# Substitutions in a nanobody designed against YcgR

The target was the flagellar brake protein YcgR from Thauera aminoaromatica.

Target sequence: MAELSTPSPASPAPLDGGRGDELEKFTLRGARQILQLLQDLITHRGLITAHTGGGHSFMTAVLKVDEERGRVVLDPSPDPQANRRALAAPRLTCVTQLDGIRIQFPLVGLGEGQDKGRPALFAPLPAEMLRLQRREFYRLQVPLAHELSCLLKAEDLARKPVEVSARVIDIGAGGVAVVVPTGAAEFVIGGTLPACRLALPDGEPIELDLEVRNLNRQTQRNGTEQLRVGLRFAALPRAADTRIQRYIFKTERALNAKARGGL

Starting nanobody: QVQLVESGGGMVQPGGSLRLSCAASGFTFSTYWMSWVRRAPGKGPEWVSTISPLGGSTSYADSVKGRFTISRDNAKNTLYLQMNSLKPEDTALYYCARDLDYWDSGTFDIWGQGTQVTVSS

Backbone model:
């Protein structure tokens, strides 16, 4: 548990690729893994810093993945000089975060063009992506079979109290992410939700205060919209922390055993 | 509460200019495509212009190309439409719209109340 102490978080500098030995265990090279991670960036509307060299960078986003042509589509900069530097660079180093996990990947062969009549930047899919998951930022993906839920005490559009039962999709030492139907409640980043109730399988629900840290709209396959809400534990009692850690540990062991034996 | 509030409409003579604004609140403005849509009297909605989340990609309906300019200020959560060389056929109620799914259908999920632009001699 002492290993969960948080180091200083502000280190946006790009990683040097090719250093290999300590970073190799965090490097994805499988095509399916790379596509999935790029899709996750699109779904979460992740903002990316693209470094062009010489201390220059610009903000971008992955707008889509064109699997048929094997390329990613990026949002160009509104600054034409940034676009010219990007197109002239032999390589872009893209850096972003997804739920506290630092993600870094190279893009080579950047070009400009149009997609559906709109300007965009294009590059071949990266051959590798670095995914730096630190212990204090670890988030267990909750198996659907566990049906973990959190009762949120929030407010509706009229600022009246509502209770929303939200499915927990990931959980870590510092918080949870949940999904709710769009319009079920109003959430404000930085807002506090007091006396929420987190239901774990092994006992009574845990009462805890939550702080809204991020909001992302998601569209399900059937076109139904939902809101992903990232929630931080504001003040977690020690007994509650112990139960959460036990759940994470037990579930990780079960998932690892299944992965090893599941051919 | 998710809101889009348009302003800057008014009456203007042909050849004049107007600048529309749209104030966004209740969502992460900088991660969404945004559009202007207009509705002329007796007609259905007409798409006018679209801008990418970070402002690097813009597009326009043929009827407004070269005369209108869409822009955004993500630090102020504000979308703009600069309208120059206005014509009587530009007379419409102009809406700011959040473009939820640009790549699949151009679906607009949230709209403002609109601001009236009237171009008449």
């Amino acid at each position: 548990m002492a290993e969960l102490s948080t180091p200083s978080p502000a280190s946006p500098a790009p990683l040097d690729g090719g250093r290999g030995d300590e970073l190799e265990k965090f490097t994805l090279r499988g095509a399916r893994q790379i596509l999935q991670l790029l899709q996750d960036l699109i779904t979460h509307r992740g903002l990316i810093t693209a470094h062009t060299g010489g201390g220059h960078s610009f903000m971008t986003a992955v707008l889509k993945v064109d699997e048929e042509r094997g390329r990613v589509v990026l949002d160009p900069s509104p600054d034409p000089q940034a676009n010219r530097r990007a197109l002239a660079a032999p390589r872009l180093t893209c850096v972003t975060q997804l739920d506290g996990i630092r993600i870094q990947f190279p893009l080579v062969g950047l070009g400009e063009g149009q997609d559906k009549g709109r300007p965009a930047l294009f590059a071949p899919l990266p051959a590798e992506m670095l995914r730096l998951q630190r212990r204090e930022f670890y988030r267990l993906q909750v198996p659907l079979a566990h049906e973990l839920s959190c009762l949120l005490k929030a407010e509706d559009l009229a600022r009246k109290p509502v209770e929303v039962s939200a499915r927990v999709i990931d959980i870590g030492a510092g918080g949870v992410a949940v999904v709710v139907p769009t319009g079920a409640a109003e959430f404000v980043i930085g807002g506090t939700l007091p006396a929420c109730r987190l239901a774990l399988p092994d006992g009574e629900p845990i009462e805890l205060d939550l702080e809204v840290r991020n909001l992302n709209r998601q569209t399900q396959r059937n076109g139904t919209e939902q809101l992903r809400v990232g929630l931080r534990f504001a003040a977690l009692p020690r007994a509650a922390d112990t139960r959460i850690q036990r759940y994470i540990f037990k579930t990780e062991r079960a998932l690892n055993a299944k992965a090893r034996g599941g051919l | 509460q998710v809101q889009l509030v348009e302003s800057g409409g008014g009456m203007v003579q042909p050849g004049g200019s107007l600048r529309l604004s749209c104030a966004a609140s209740g969502f992460t403005f900088s991660t969404y495509w945004m559009s202007w849509v207009r509705r002329a009297p007796g007609k259905g909605p007409e798409w006018v212009s679209t801008i990418s989340p970070l402002g690097g990609s813009t597009s326009y309906a043929d009827s407004v190309k070269g005369r209108f300019t869409i822009s955004r200020d993500n630090a102020k959560n504000t979308l703009y439409l600069q309208m120059n060389s206005l014509k009587p056929e530009d007379t419409a109620l102009y809406y700011c719209a959040r473009d939820l799914d640009y790549w699949d259908s151009g679906t607009f999920d949230i709209w403002g109340q609109g601001t009236q632009v009237t171009v008449s001699s």

All structures and effects on binding were computed, so they are presumably reasonable guesses rather than measurements.

## Trial 1: p.Thr31Asp

The CDR1 substitution p.Thr31Asp left the predicted complex as poor as before. With either a small hydroxyl side chain or a carboxylate here, the nanobody could not be placed reliably on the target. The starting design remained the current lead.

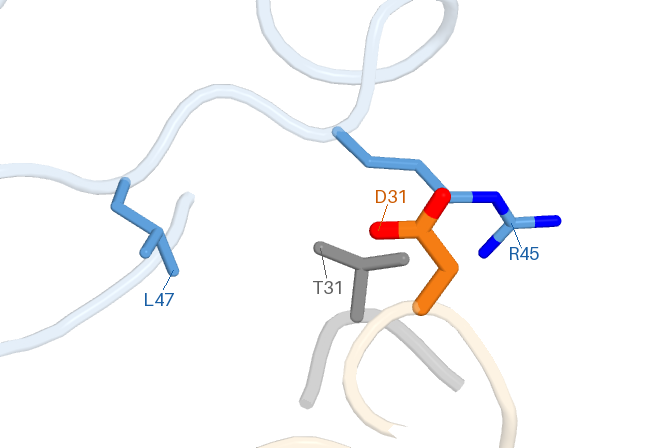
Binder p.Thr31Asp, with the old side chain in gray, the new in orange, and target Arg45 and Leu47 in blue. Throughout, dashed lines are the polar contacts of just the one model drawn; some don't hold up in repeat predictions, and the text doesn't count them.

## Trial 2: p.Trp33Gly

For the CDR1 variant p.Trp33Gly, predicted binding improved greatly, and it became the current lead. Gly33 itself made no consistent contact with the target. Removing the bulky indole may instead have let the neighboring loops settle against the surface.

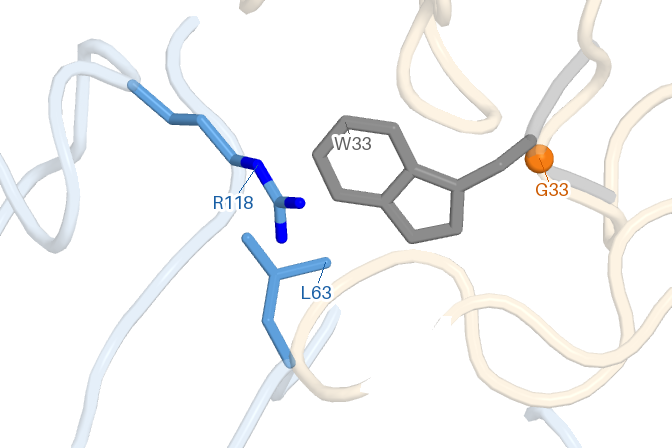
Binder p.Trp33Gly with target Leu63 and Arg118.

## Trial 3: p.Gly33Ala/p.Ser57Tyr

When p.Gly33Ala/p.Ser57Tyr was introduced, the modelled complex was far weaker, and the pair was dropped. In CDR2, Ser57 had hydrogen-bonded to the backbone of target Pro119; the variant had no dependable binding mode. Tyrosine may have been too large for that close approach, although neither substitution was tested alone.

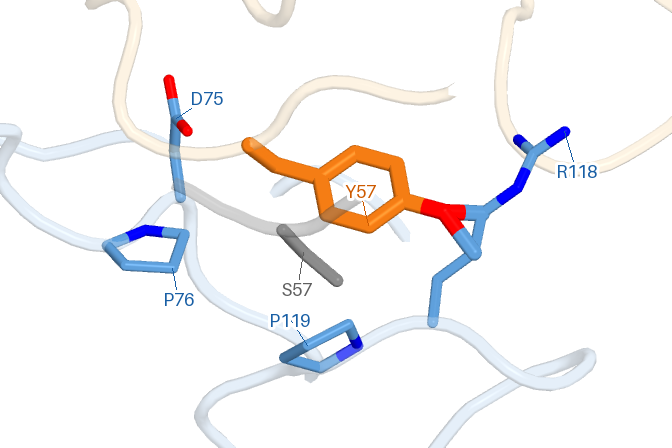
Binder p.Ser57Tyr with target Asp75, Pro76, Arg118 and Pro119.

## Trial 4: p.Gly55Trp/p.Ser57Leu/p.Trp103Met/p.Asp104Glu

The predicted effect of p.Gly55Trp/p.Ser57Leu/p.Trp103Met/p.Asp104Glu was a large impairment, so the current lead stood. In CDR3, Trp103 had rested against target residues including Leu63, Lys64 and Val73 and hydrogen-bonded to target Asp115, while Asp104 had formed a salt bridge with target Lys64. In CDR2, tryptophan added bulk where Gly55 had grazed target Asp75 and Pro78, and leucine removed the Ser57 hydroxyl. The variant's placement was uncertain, and no single cause could be isolated.

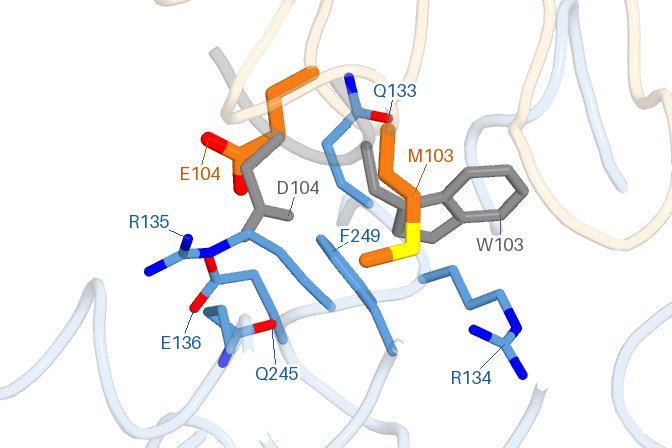
Binder p.Trp103Met/p.Asp104Glu, with the old binder overlaid on the new pose, beside target Gln133, Arg134, Arg135, Glu136, Gln245 and Phe249.

## Trial 5: p.Gly33Ala/p.Ser35His/p.Thr50Tyr/p.Thr107Arg

The computed affinity of p.Gly33Ala/p.Ser35His/p.Thr50Tyr/p.Thr107Arg was far higher than that of the current lead, and all four were carried forward. None of these positions had held a consistent contact. Now Tyr50 in CDR2 lay against target Arg118, which His35 in CDR1 also brushed, while Ala33 and CDR3 Arg107 had no steady partner.

Elsewhere, the Thr31 backbone gained a hydrogen bond to target Arg45, Pro53 met target Leu63, and Tyr102 met target Ile42. Aromatic rings suit arginine's flat guanidinium group, making Tyr50 a plausible but unproven contributor.

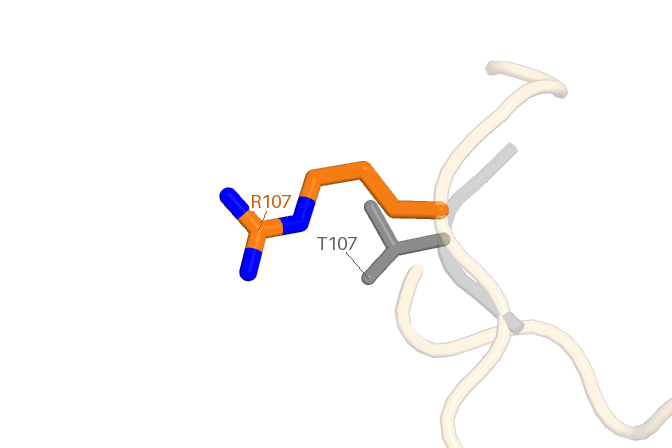
Binder p.Thr107Arg, with no target residue near enough to draw.

## Trial 6: p.His35Ser/p.Ser52Ala/p.Ser59Asp

The combination p.His35Ser/p.Ser52Ala/p.Ser59Asp strongly destabilized the predicted complex and was discarded. No reliable placement remained. In CDR2, alanine removed the hydroxyl of Ser52, which had hydrogen-bonded to target Asp75. His35 had lightly touched target Arg118, and Ser59 target Gly117 and Arg118. Losing the hydrogen bond may have mattered, and an added carboxylate near the arginine evidently offered no rescue.

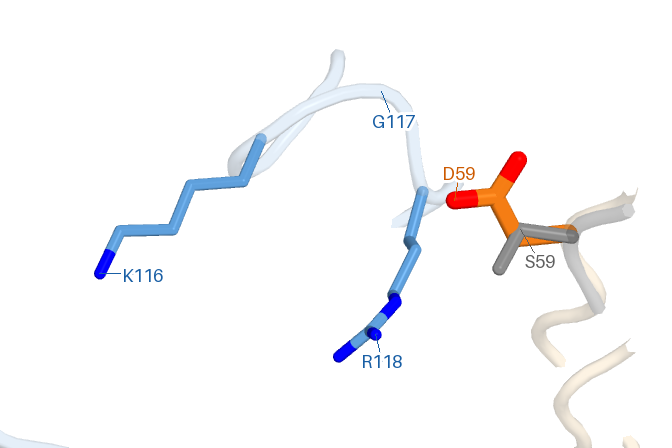
Binder p.Ser59Asp with target Lys116, Gly117 and Arg118.

## Trial 7: p.His35Ser/p.Leu100Gln

For p.His35Ser/p.Leu100Gln, predicted binding persisted about unchanged, and the current lead was kept. In CDR3, Gln100 hydrogen-bonded to target Arg45, as the Leu100 backbone had. Ser35 lost histidine's light contact with target Arg118, but Ser59 now packed there; Tyr102 left target Ile42 and Val62. His35 thus seemed dispensable, pointing to position 52 or 59 for the previous loss.

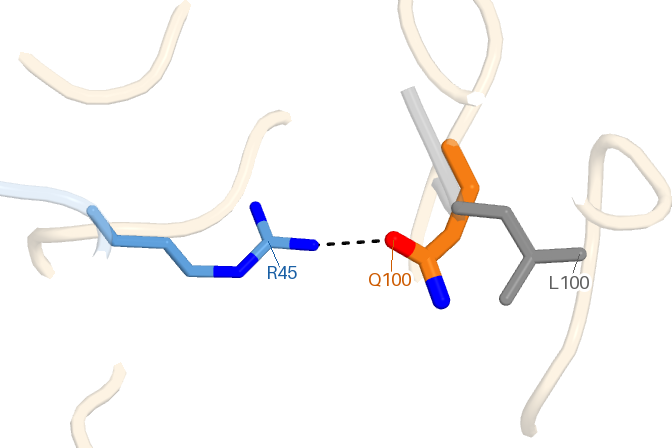
Binder p.Leu100Gln, with the old binder overlaid on the new pose, beside target Arg45.

## Trial 8: p.Thr58Ile

With p.Thr58Ile in CDR2, the modelled complex was probably weaker, and threonine was retained. Both side chains only skimmed target Pro119, so local contacts did not explain the result. Farther away, Tyr102 lost its packing against target Ile42 and Val62, CDR3 backbone hydrogen bonds rearranged, and Thr28 gained a hydrogen bond to target Glu3.

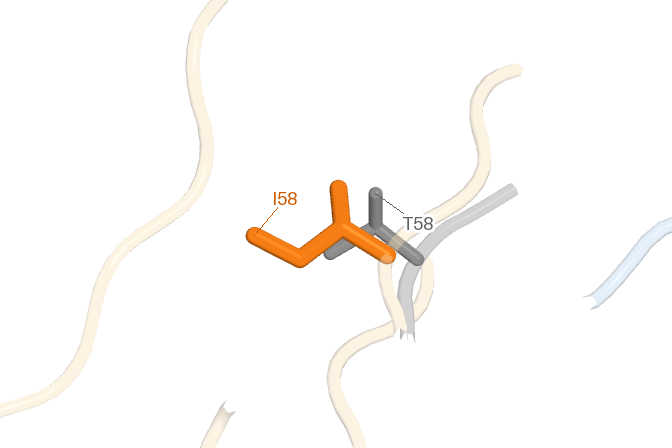
Binder p.Thr58Ile, with no target residue close enough to show.

## Trial 9: p.Asp99Glu/p.Leu100Pro

The predicted effect of p.Asp99Glu/p.Leu100Pro was an improvement, and this CDR3 variant became the current lead. Asp99 had scarcely reached target Arg45, whereas Glu99, one methylene longer, formed a salt bridge with target Arg118. Pro100 kept the backbone hydrogen bond to target Arg45 and may have stiffened the loop.

Tyr102 left target Ile42, Arg45 and Val62, gaining packing against target Lys64 and a hydrogen bond to target Asp115. Tyr32 also gained a hydrogen bond to target Arg45. Either substitution could have driven these gains.

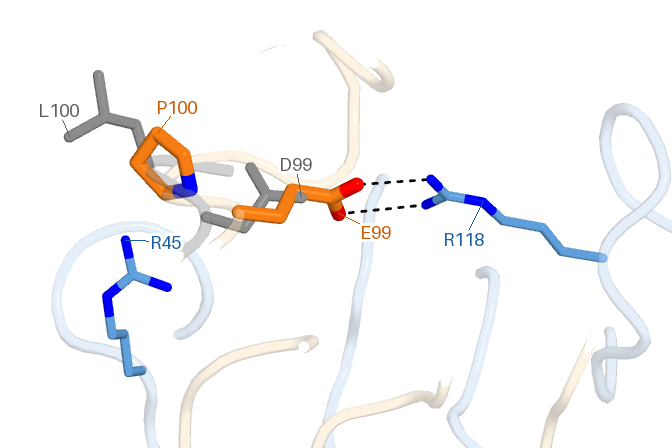
Binder p.Asp99Glu/p.Leu100Pro with target Arg45 and Arg118.

## Trial 10: p.Glu99Asp/p.Ser105Thr

The expected affinity of p.Glu99Asp/p.Ser105Thr was lower than that of the current lead, which was kept. Shortening residue 99 exchanged the salt bridge with target Arg118 for a faint contact with target Arg45. Also in CDR3, Thr105 lost serine's marginal contact with target Arg118, and Tyr102 stopped packing against target Asp115. Glutamate's reach therefore seemed useful, although Thr105 may have shared responsibility.

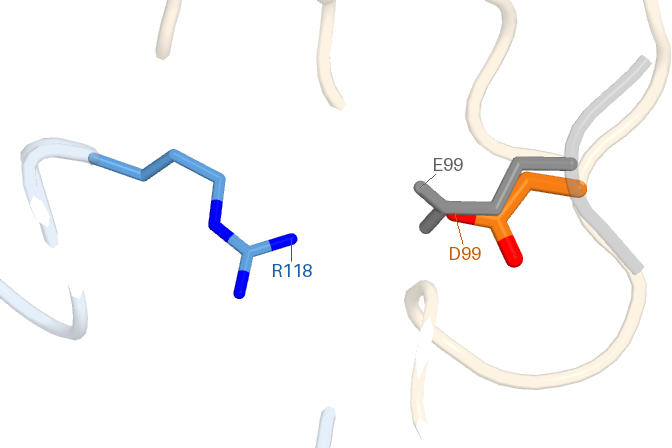
Binder p.Glu99Asp with target Arg118.

## Trial 11: p.Pro100Ile/p.Tyr102Leu

The CDR3 pair p.Pro100Ile/p.Tyr102Leu greatly destabilized the computed complex and was dropped. Tyr102 had nestled among target Leu63, Lys64, Asp115 and Arg118, whereas Leu102 merely grazed target Gln39, Ile42 and Arg45. Ile100 lost the backbone hydrogen bond to target Arg45, although neighboring Asp101 gained one. Losing tyrosine's broad contact was a plausible cause.

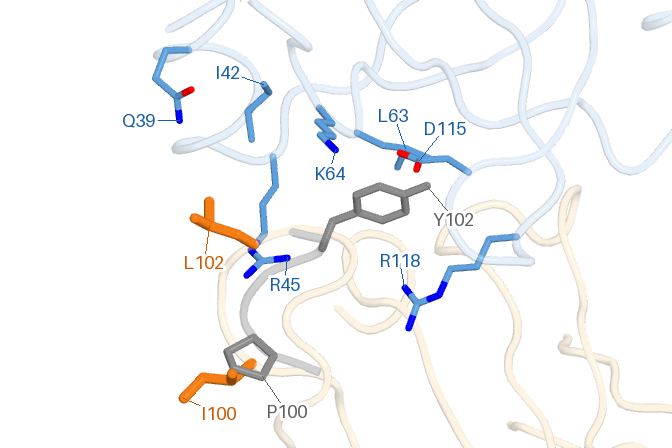
Binder p.Pro100Ile/p.Tyr102Leu with target Gln39, Ile42, Arg45, Leu63, Lys64, Asp115 and Arg118.

## Trial 12: p.Tyr102Leu/p.Arg107Lys

For p.Tyr102Leu/p.Arg107Lys, predicted binding deteriorated sharply, and the current lead stood. Of tyrosine's partners, Leu102 kept only target Leu63. Neither arginine nor lysine at binder position 107 engaged the target steadily, again implicating position 102.

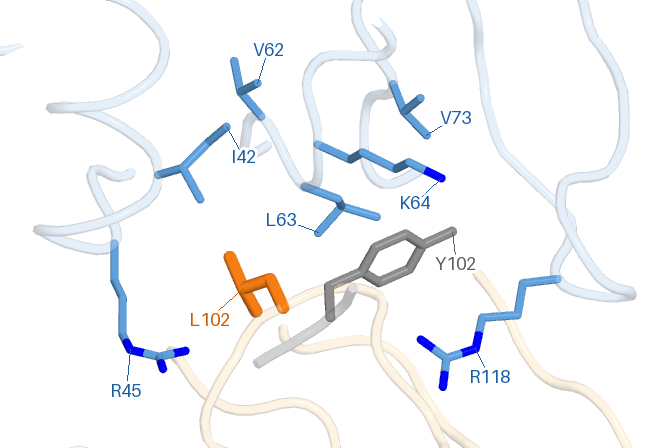
Binder p.Tyr102Leu with target Ile42, Arg45, Val62, Leu63, Lys64, Val73 and Arg118.

## Trial 13: p.Tyr102Leu

When p.Tyr102Leu was introduced alone, the modelled complex was far weaker, so tyrosine stayed. Leu102 packed only against target Ile42, and the hydrogen bond to target Asp115 disappeared. As in the preceding two trials, Trp103 moved onto target Leu63 and Lys64, Thr31 left target Leu47, and Tyr32 lost its hydrogen bond to target Arg45. This substitution alone sufficed for a large loss, presumably because leucine offered neither a flat ring nor a hydroxyl to this partly charged patch.

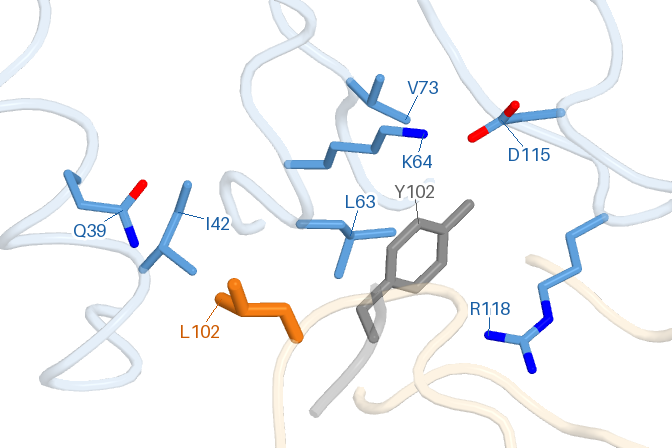
Binder p.Tyr102Leu with target Gln39, Ile42, Leu63, Lys64, Val73, Asp115 and Arg118.

## Trial 14: p.His35Asp/p.Ser52Asn/p.Tyr102Glu

The predicted effect of p.His35Asp/p.Ser52Asn/p.Tyr102Glu, spanning all three CDRs, was a severe impairment, and it was discarded. The variant could not be positioned with confidence. Glutamate replaced the Tyr102 ring with a charge that target Asp115 might repel, while asparagine may have disturbed the Ser52 hydrogen bond to target Asp75. Their effects could not be separated from that of replacing His35 beside target Arg118.

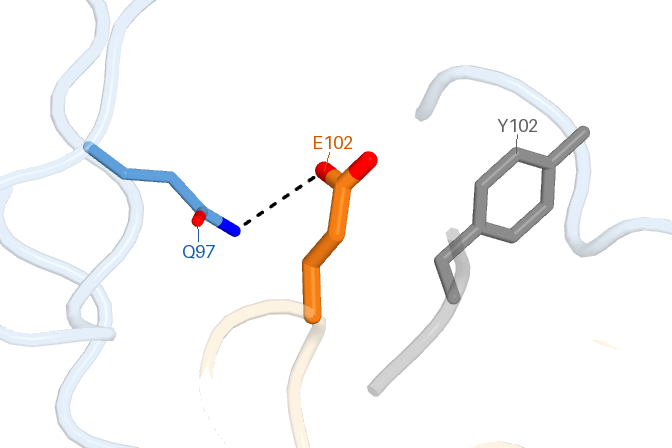
Binder p.Tyr102Glu, with the old binder overlaid on the new pose, beside target Gln97.

## The final design

The best design came from trial 9 and differed from the start by p.Trp33Ala/p.Ser35His/p.Thr50Tyr/p.Asp99Glu/p.Leu100Pro/p.Thr107Arg. It was predicted to bind far better than the starting nanobody, through a confidently modelled interface.

Final sequence: QVQLVESGGGMVQPGGSLRLSCAASGFTFSTYAMHWVRRAPGKGPEWVSYISPLGGSTSYADSVKGRFTISRDNAKNTLYLQMNSLKPEDTALYYCAREPDYWDSGRFDIWGQGTQVTVSS

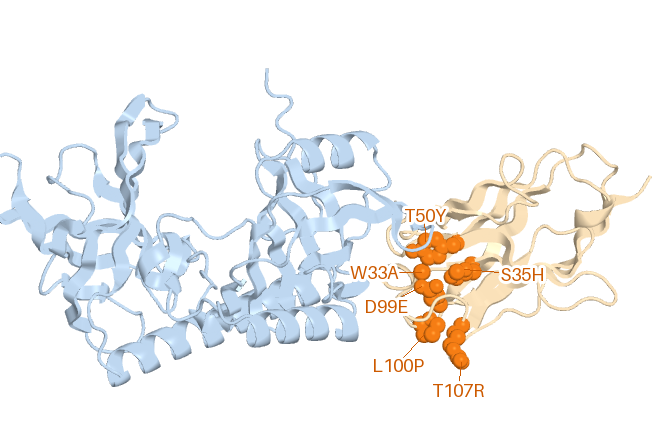
The final complex, with the target in pale blue, the binder in pale orange and side chains differing from the start as orange spheres.

## What the predictions favored

The predictions favored tyrosine at binder position 102, packed among target Leu63, Lys64 and Arg118 and hydrogen-bonded to target Asp115. Target Arg118 also received a long acidic side chain, Glu99, and an aromatic ring, Tyr50, though neither was tested alone.

Target Arg45 took hydrogen bonds from binder Tyr32 and the backbones of Thr31 and Pro100. Small polar Ser52 and Ser57 bonded to target Asp75 and the target Pro119 backbone, respectively. Nonpolar packing came from Pro53 against target Leu63, Leu54 against target Leu47, Met59 and Thr60, and Trp103 against target Ile42.

The predictions favored glycine or alanine over tryptophan at binder position 33. They argued against leucine at 102, probably against isoleucine at 58 and, from combined substitutions only, against shortening Glu99 or replacing Ser52 or Ser57.